Q: What is the target, and where does the binder sit?

A: It is a polyketide cyclase from Aurantiacibacter. The site is a mostly helical, methionine-rich surface bordered by loops and charged side chains. Every structure and binding verdict here comes from computation rather than experiment.

Q: The target sequence is MFGLFGKKGPAGDGPIIVSHSTLIDCHPEHLYRTVDFGDERCWKKAVGSVERTGEGTFLMRVDMAPDLQFPITVLEAVPEEAYAYECTIEPKVGRLVKSVERYDMSEHEGQTHVTLTMLAEMDPGMTARERKHESEMLMMAGSNALAKLKIHIEEGVETIRQIEAMQ

The starting minibinder, 81 residues long, is MSIWDKMFRREIENNLIIQFYIFRKHKKNSSDVDKLFKLVKKFLKKFEDADADEIIDLWVDLNRELKKNGILEDDFKVEEA

Structure prediction before any mutation:
Amino acid sequence: MFGLFGKKGPAGDGPIIVSHSTLIDCHPEHLYRTVDFGDERCWKKAVGSVERTGEGTFLMRVDMAPDLQFPITVLEAVPEEAYAYECTIEPKVGRLVKSVERYDMSEHEGQTHVTLTMLAEMDPGMTARERKHESEMLMMAGSNALAKLKIHIEEGVETIRQIEAMQ
Amino acid sequence: MSIWDKMFRREIENNLIIQFYIFRKHKKNSSDVDKLFKLVKKFLKKFEDADADEIIDLWVDLNRELKKNGILEDDFKVEEA
């Protein structure tokens, strides 16, 4: 008898969590203001737009995906130590319901050690194949984001624009 | 092609371009740059008709080849719960 499966596997039903770390040649205060959506120097403003929509809320758009909107809610803002926000994608893409993205930063030998942690809430009932795909997407997106952040700070916005123009 | 598929391919392309940029910035001779370019070009050609599963496998193979040749220099670590 084909039961509907219908049964969930513990690992296949939970959120997807990925984490990336690097060293950036800057002080934690520089990194903090670069990722802060409320700061005029926020790096997302160089590759798209960030519009304040309320207290601690923003609407982000990215030039590379002009048909998408990214509502942002800041969850934690501890200057020079931590910055975390919730993000959704409109219209919905794949099985992603929403993500929480957290930067943790600390000084390390004259540089900033930064960890980007992404927690993605997914639709219930994903197949193993769908979960593999969403996990790889999240891994790649996080790796690319942190690398671009490092380049943005160390090399400047023009270098990031050149990299994006190679697409 | 779905929005998801387009975004995934774009993230892969972004990663390859970033790896090429980082390697060029730190490379010591043109022979190593040529190796990287040839490897990337070979894999991009294979991506043209690949589905998401095939792209993931190809990307894993590319990263293995980059490490084997001493080209991959970023220390990005991924954890999945």
């Amino acid at each position: 008898m084909f039961g509907l499966f219908g049964k969930k596997g513990p690992a296949g039903d939970g959120p997807i969590i990925v984490s990336h770390s690097t060293l950036i040649d800057c002080h934690p205060e520089h990194l903090y203001r670069t990722v802060d959506f409320g700061d005029e120097r926020c790096w997302k403003k160089a590759v798209g737009s960030v519009e304040r929509t309320g207290e601690g809320t923003f609407l982000m758009r990215v030039d590379m995906a002009p048909d998408l909107q990214f509502p942002i809610t800041v969850l934690e803002a501890v200057p020079e130590e931590a910055y975390a926000y919730e993000c959704t994608i409109e219209p919905k893409v794949g099985r992603l319901v929403k993500s929480v993205e957290r930067y943790d930063m600390s000084e390390h030998e004259g540089q900033t050690h930064v960890t980007l942690t992404m927690l993605a809430e997914m639709d219930p009932g994903m197949t193993a194949r769908e979960r593999k795909h969403e996990s790889e997407m999240l891994m790649m997106a996080g790796s690319n984001a942190l690398a671009k952040l490092k380049i943005h700070i160390e090399e400047g916005v023009e270098t990031i624009r050149q990299i994006e123009a190679m697409q | 092609m779905s929005i998801w598929d387009k975004m995934f391919r774009r993230e892969i392309e972004n990663n390859l371009i970033i790896q090429f940029y980082i390697f060029r910035k730190h490379k010591k001779n043109s022979s190593d740059v040529d190796k990287l370019f040839k490897l990337v070009k070979k894999f991009l050609k294979k991506f043209e008709d690949a589905d998401a599963d095939e792209i993931i496998d190809l990307w894993v193979d590319l990263n293995r080849e980059l490490k084997k040749n001493g080209i991959l220099e970023d220390d990005f670590k991924v954890e999945e719960a």

How do they meet?

A: Binder helix 1 runs across the site, with W4, M7 and F8 around target M137, and K25 pairing with target E155. Helix 3 and the tail add contacts. Each mutant is built on and compared with the parent, the best design so far.

Q: What does M7F/K25M/F76L do?

A: This mutant is expected to be a much weaker binder. In the parent, M7 touches target L68, V93 and M137, and F76 touches target T22 and A147. Methionine cannot replace K25's salt bridge, but the mutant has no reliable pose, so the cause stays open.

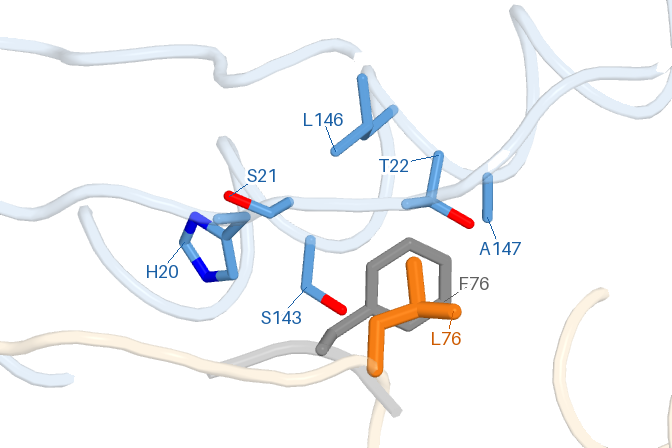
F76L near target H20, T22 and A147, with the old side chain gray, the new one orange and target residues blue. Each close-up shows one of several predicted models, with close polar atoms joined by dashes; the discussion ignores those that don't recur across predictions.

Q: And I17K/W59Y?

A: A stronger binder is expected, and it becomes the parent. K17 keeps isoleucine's contacts with target I163 and M166, drops Q167, and hydrogen-bonds to the backbone of E164 and M166. Lysine may suit this helix end, where carbonyls are typically exposed. Y59 rests on target M140 as tryptophan does. Neither mutation is tested alone.

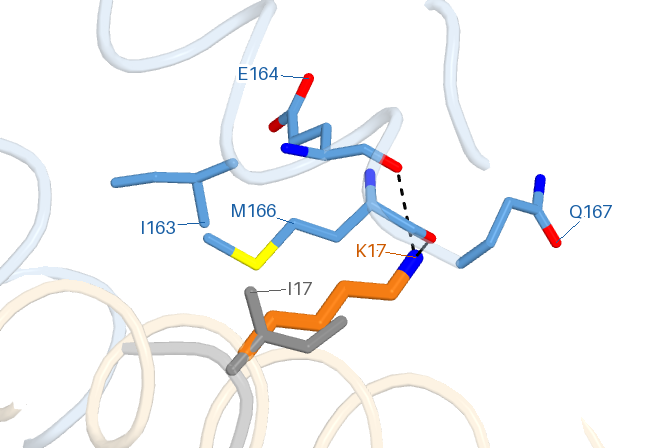
I17K beside target I163, E164, M166 and Q167.

Q: How about F8L/N15K/E80I?

A: It is expected to be a weaker binder. The smaller L8 keeps target M137 but loses E136, and K15 hydrogen-bonds to target S143 instead of N144. I80 leaves target F5 for V18 and M139, apparently without compensating.

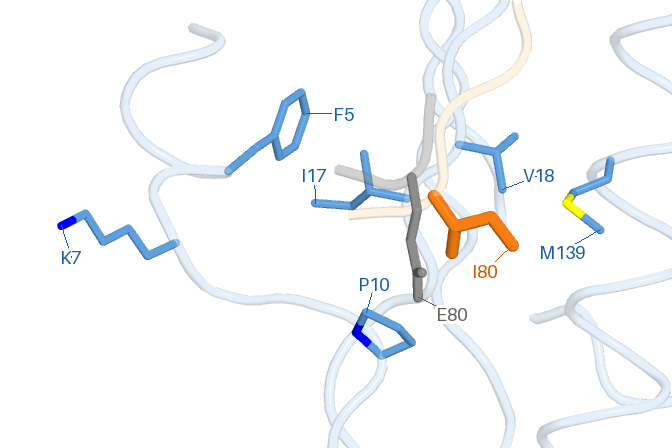
E80I among target F5, V18 and M139.

Q: What comes of M7S/D53L/V78R?

A: The expectation is a weaker binder. Serine hardly reaches target L68 and V93, which M7 covers. L53 cannot form aspartate's salt bridge to target R129 or hydrogen bond to H133. Either loss could matter, while R78 retains valine's contacts.

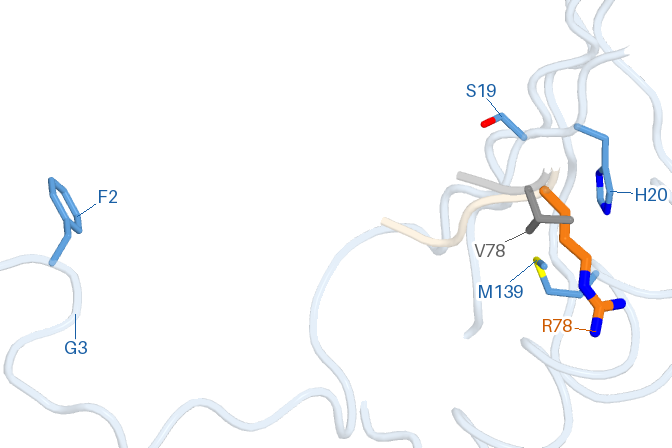
V78R next to target H20 and M139.

Q: And N14A/Q19Y?

A: That pair is expected to make a much weaker binder. A14 largely gives up asparagine's contact with target K148, and Y19 finds no lasting replacement for glutamine's partner, target F2. These modest losses don't fully explain so large a drop.

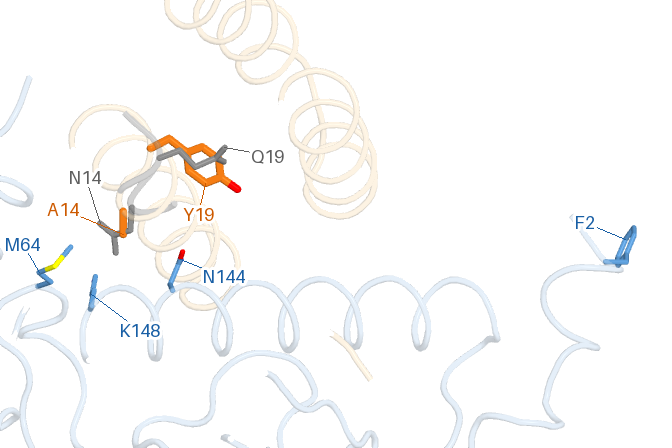
N14A/Q19Y with target F2, N144 and K148.

Q: What about K25R/D74N/D75E?

A: This one is expected to be a weaker binder. R25 preserves the salt bridge to target E155, and binder positions 74 and 75 only graze the target before and after, so the contacts offer no clear reason.

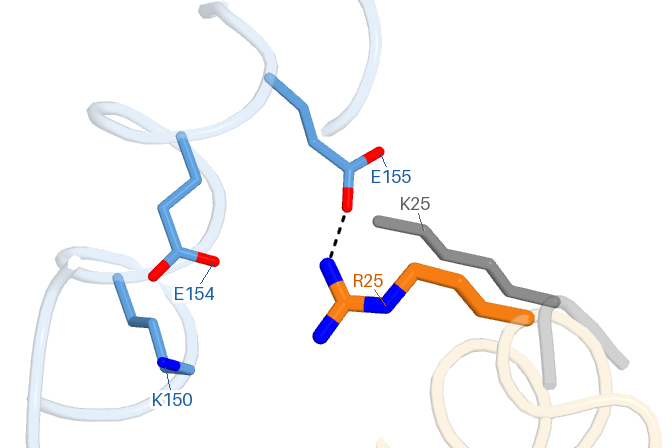
K25R near target K150, E154 and E155.

Q: How does I12V/E79W fare?

A: It is expected to be a stronger binder, so both mutations carry forward. V12 still touches target M140. Whereas E79 only brushes target S19, W79 lies against target H20, and its broad ring may help seat the tail. The pose also shifts, which complicates assigning credit.

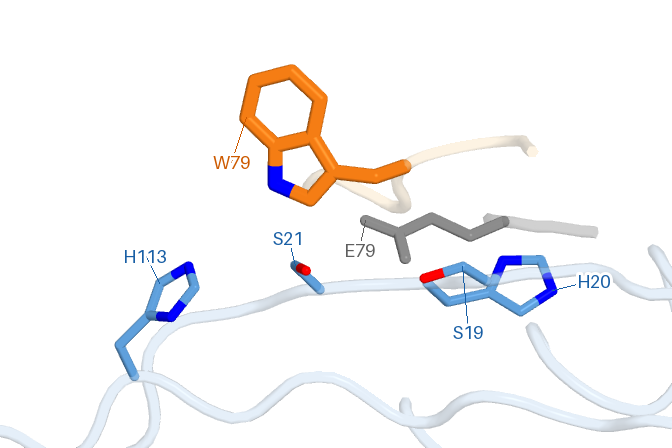
E79W near target S19 and H20, with the old binder overlaid on the new pose.

Q: And F8L/K77R?

A: A weaker binder is expected. F8 spans target M137 and M140 in this parent, but leucine reaches only M137. Binder position 77 has no persistent contact either way, making the lost ring the likelier cause.

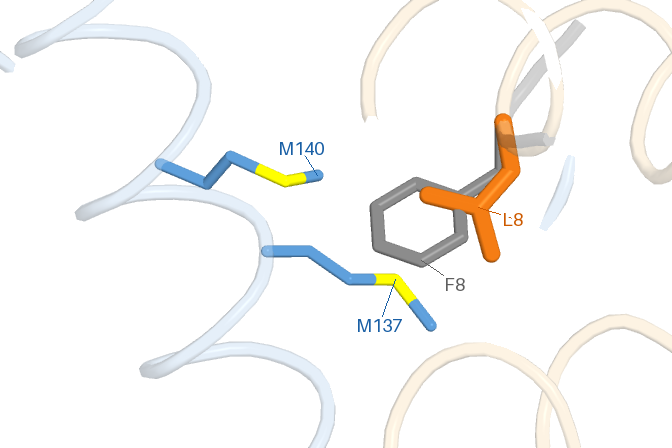
F8L beside target M137 and M140.

Q: What happens with V12A/F37E/A81R?

A: The mutant is expected to be a stronger binder and replaces the parent. A12 keeps target M140, binder position 37 stays off the interface, and R81 trades alanine's contact with target V18 for a glancing one with E136. The gain may be indirect: the pose shifts, and W4 recovers its contact with target H133 and hydrogen bond to E134, although N15 loses its bond to target N144.

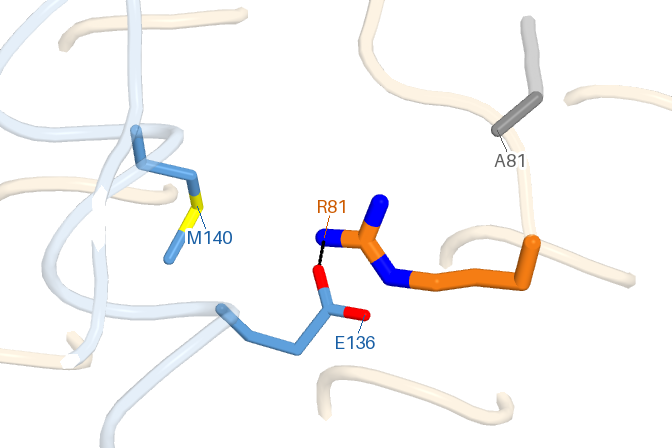
A81R near target E136 and M140, with the old binder overlaid on the new pose.

Q: And Y21H/I56M?

A: Together they are expected to give a stronger binder, the new parent. H21 keeps tyrosine's hydrogen bond to target E155 and packing against I151 and I163, but drops T159. Binder position 56 switches from target K132 to E136. I18 gains target A147 and Y59 gains target M140, perhaps reflecting a better overall fit.

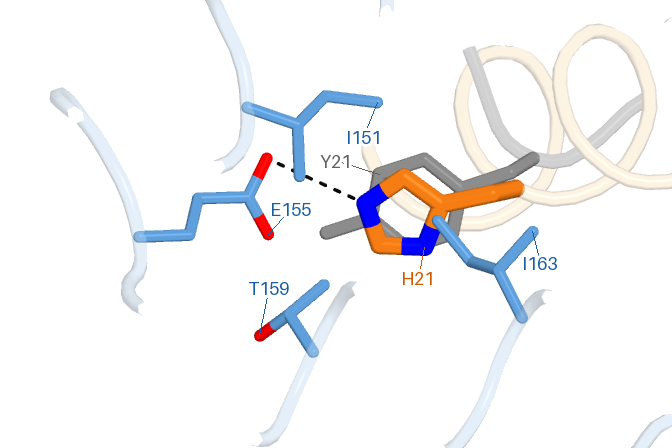
Y21H among target I151, E155, T159 and I163.

Q: What does M7F/F8V/E80A give?

A: It is expected to be a weaker binder. F7 keeps target L68 but leaves V93 for target M64, A65 and F70. V8 loses target E136, as does A80, where the contact was already faint. In the shifted pose W4 loses target H133 and E134, plausibly a real cost.

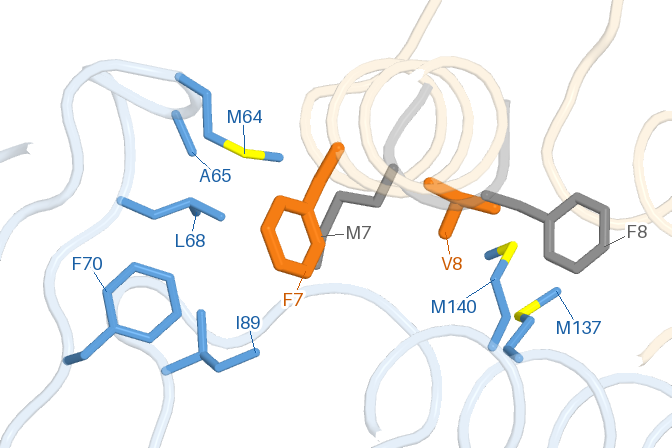
M7F/F8V with target M64, L68, F70 and M137.

Q: How about F8L/F20V?

A: Here a much weaker binder is expected. L8 holds target M137 but not E136, and V20 barely reaches target M166, which F20 lies against. The pose moves and W4 loses target H133 and E134. Removing both rings may loosen helix 1 at two separate points.

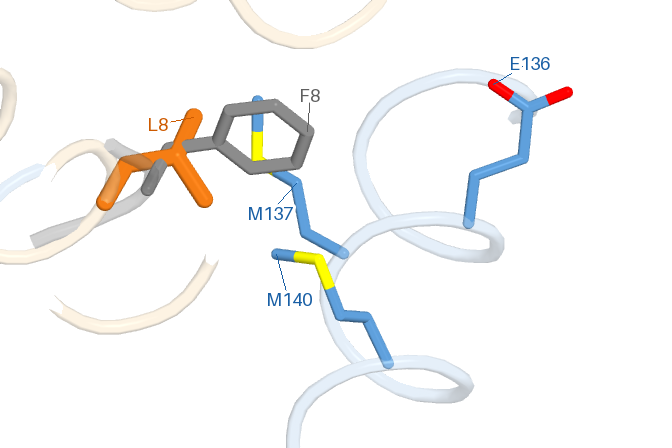
F8L near target E136, M137 and M140.

Q: And K17M/H21V?

A: It is expected to be a comparable binder, and the parent stays. Both new residues touch target I163, but the hydrogen bonds to target E155, E164 and M166 disappear. Either those are dispensable, or gains such as N14's hydrogen bond to target K148 offset them.

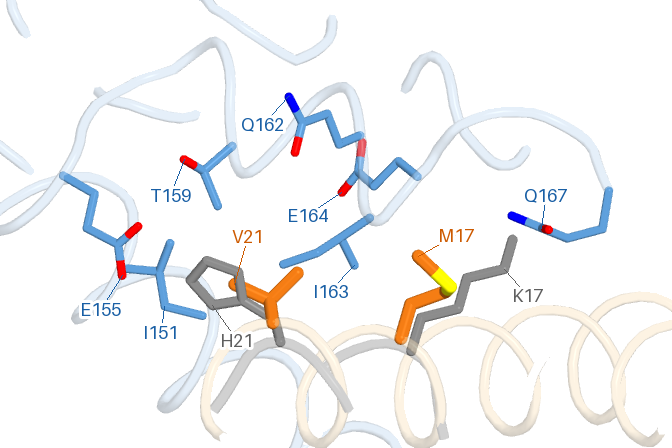
K17M/H21V among target E155, T159, I163 and E164.

Q: What of K17P/K25A/Y59P?

A: That mutant is expected to be a far weaker binder. P17 loses lysine's hydrogen bonds and touches only target Q167, A25 loses the salt bridge, and P59 loses target M140. Proline lacks a backbone amide hydrogen, so it probably also distorts helices 1 and 3.

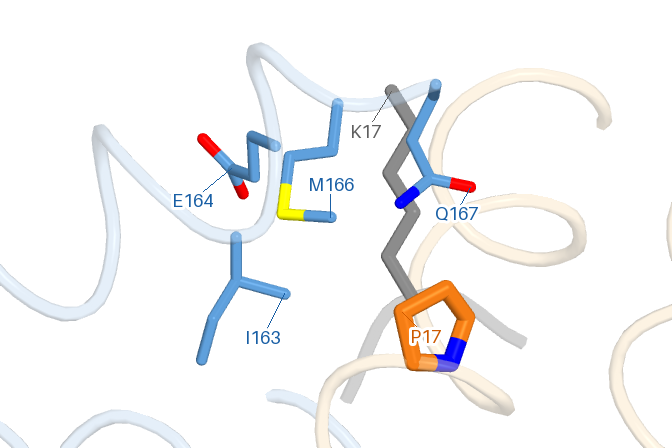
K17P beside target I163, E164, M166 and Q167.

Q: And M7Y/N14D?

A: An about equally strong binder is expected, so neither mutation is kept. Y7 retains target L68, gives up V93 and hydrogen-bonds to target D67, while D14 adds a salt bridge to its neighbor, target K148. Such polar pairs may only repay the cost of shedding water.

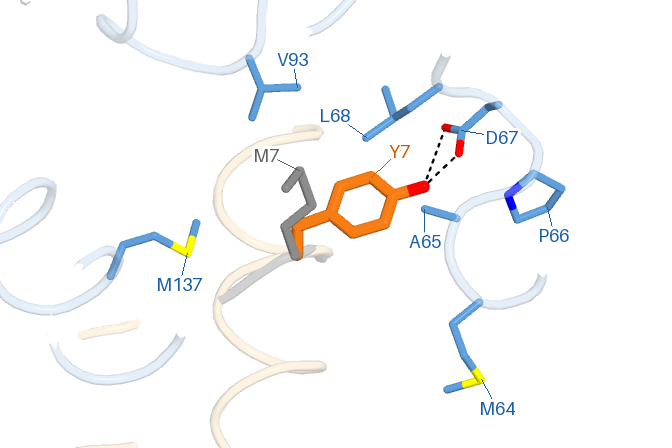
M7Y near target A65, D67, L68 and V93.

Q: Which design comes out best overall?

A: The one carrying I12A/I17K/Y21H/F37E/I56M/W59Y/E79W/A81R. It is expected to be a much stronger binder than the start, and its interface is predicted with confidence.

Its sequence is MSIWDKMFRREAENNLKIQFHIFRKHKKNSSDVDKLEKLVKKFLKKFEDADADEIMDLYVDLNRELKKNGILEDDFKVWER

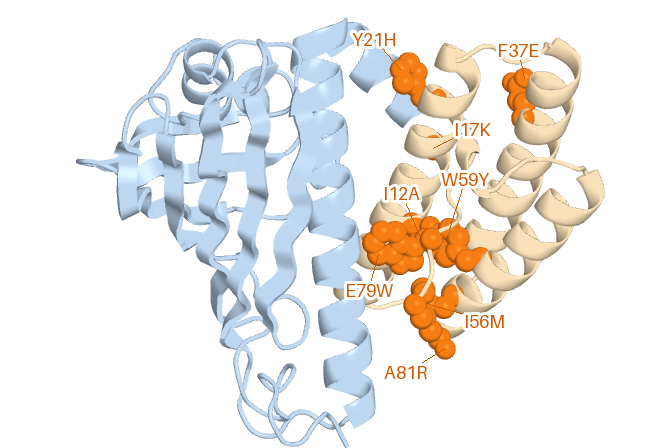
The final complex, with the target pale blue, the binder pale orange and side chains that differ from the start as orange spheres.

Q: So what does this target want from a binder?

A: The predictions favor an intact helix 1 with large nonpolar side chains: W4 and F8 around target M137, M7 against target L68 and V93, I18 by target A147, and F20 on target M166. Binder position 12 can be small, while Y59 and W79 provide rings at target M140.

Polar partners complete the favored interface: binder E11 with target N144, binder K25 with target E155, and binder D53 with target R129. Binder K17 and H21 combine packing with hydrogen bonds, though a nonpolar pair there does about as well.

The predictions disfavor mutants that shrink F8 or F20, remove those salt bridges, or put proline in the helices. Because the mutations come in groups, each preference is an inference, with F8 the most consistently supported.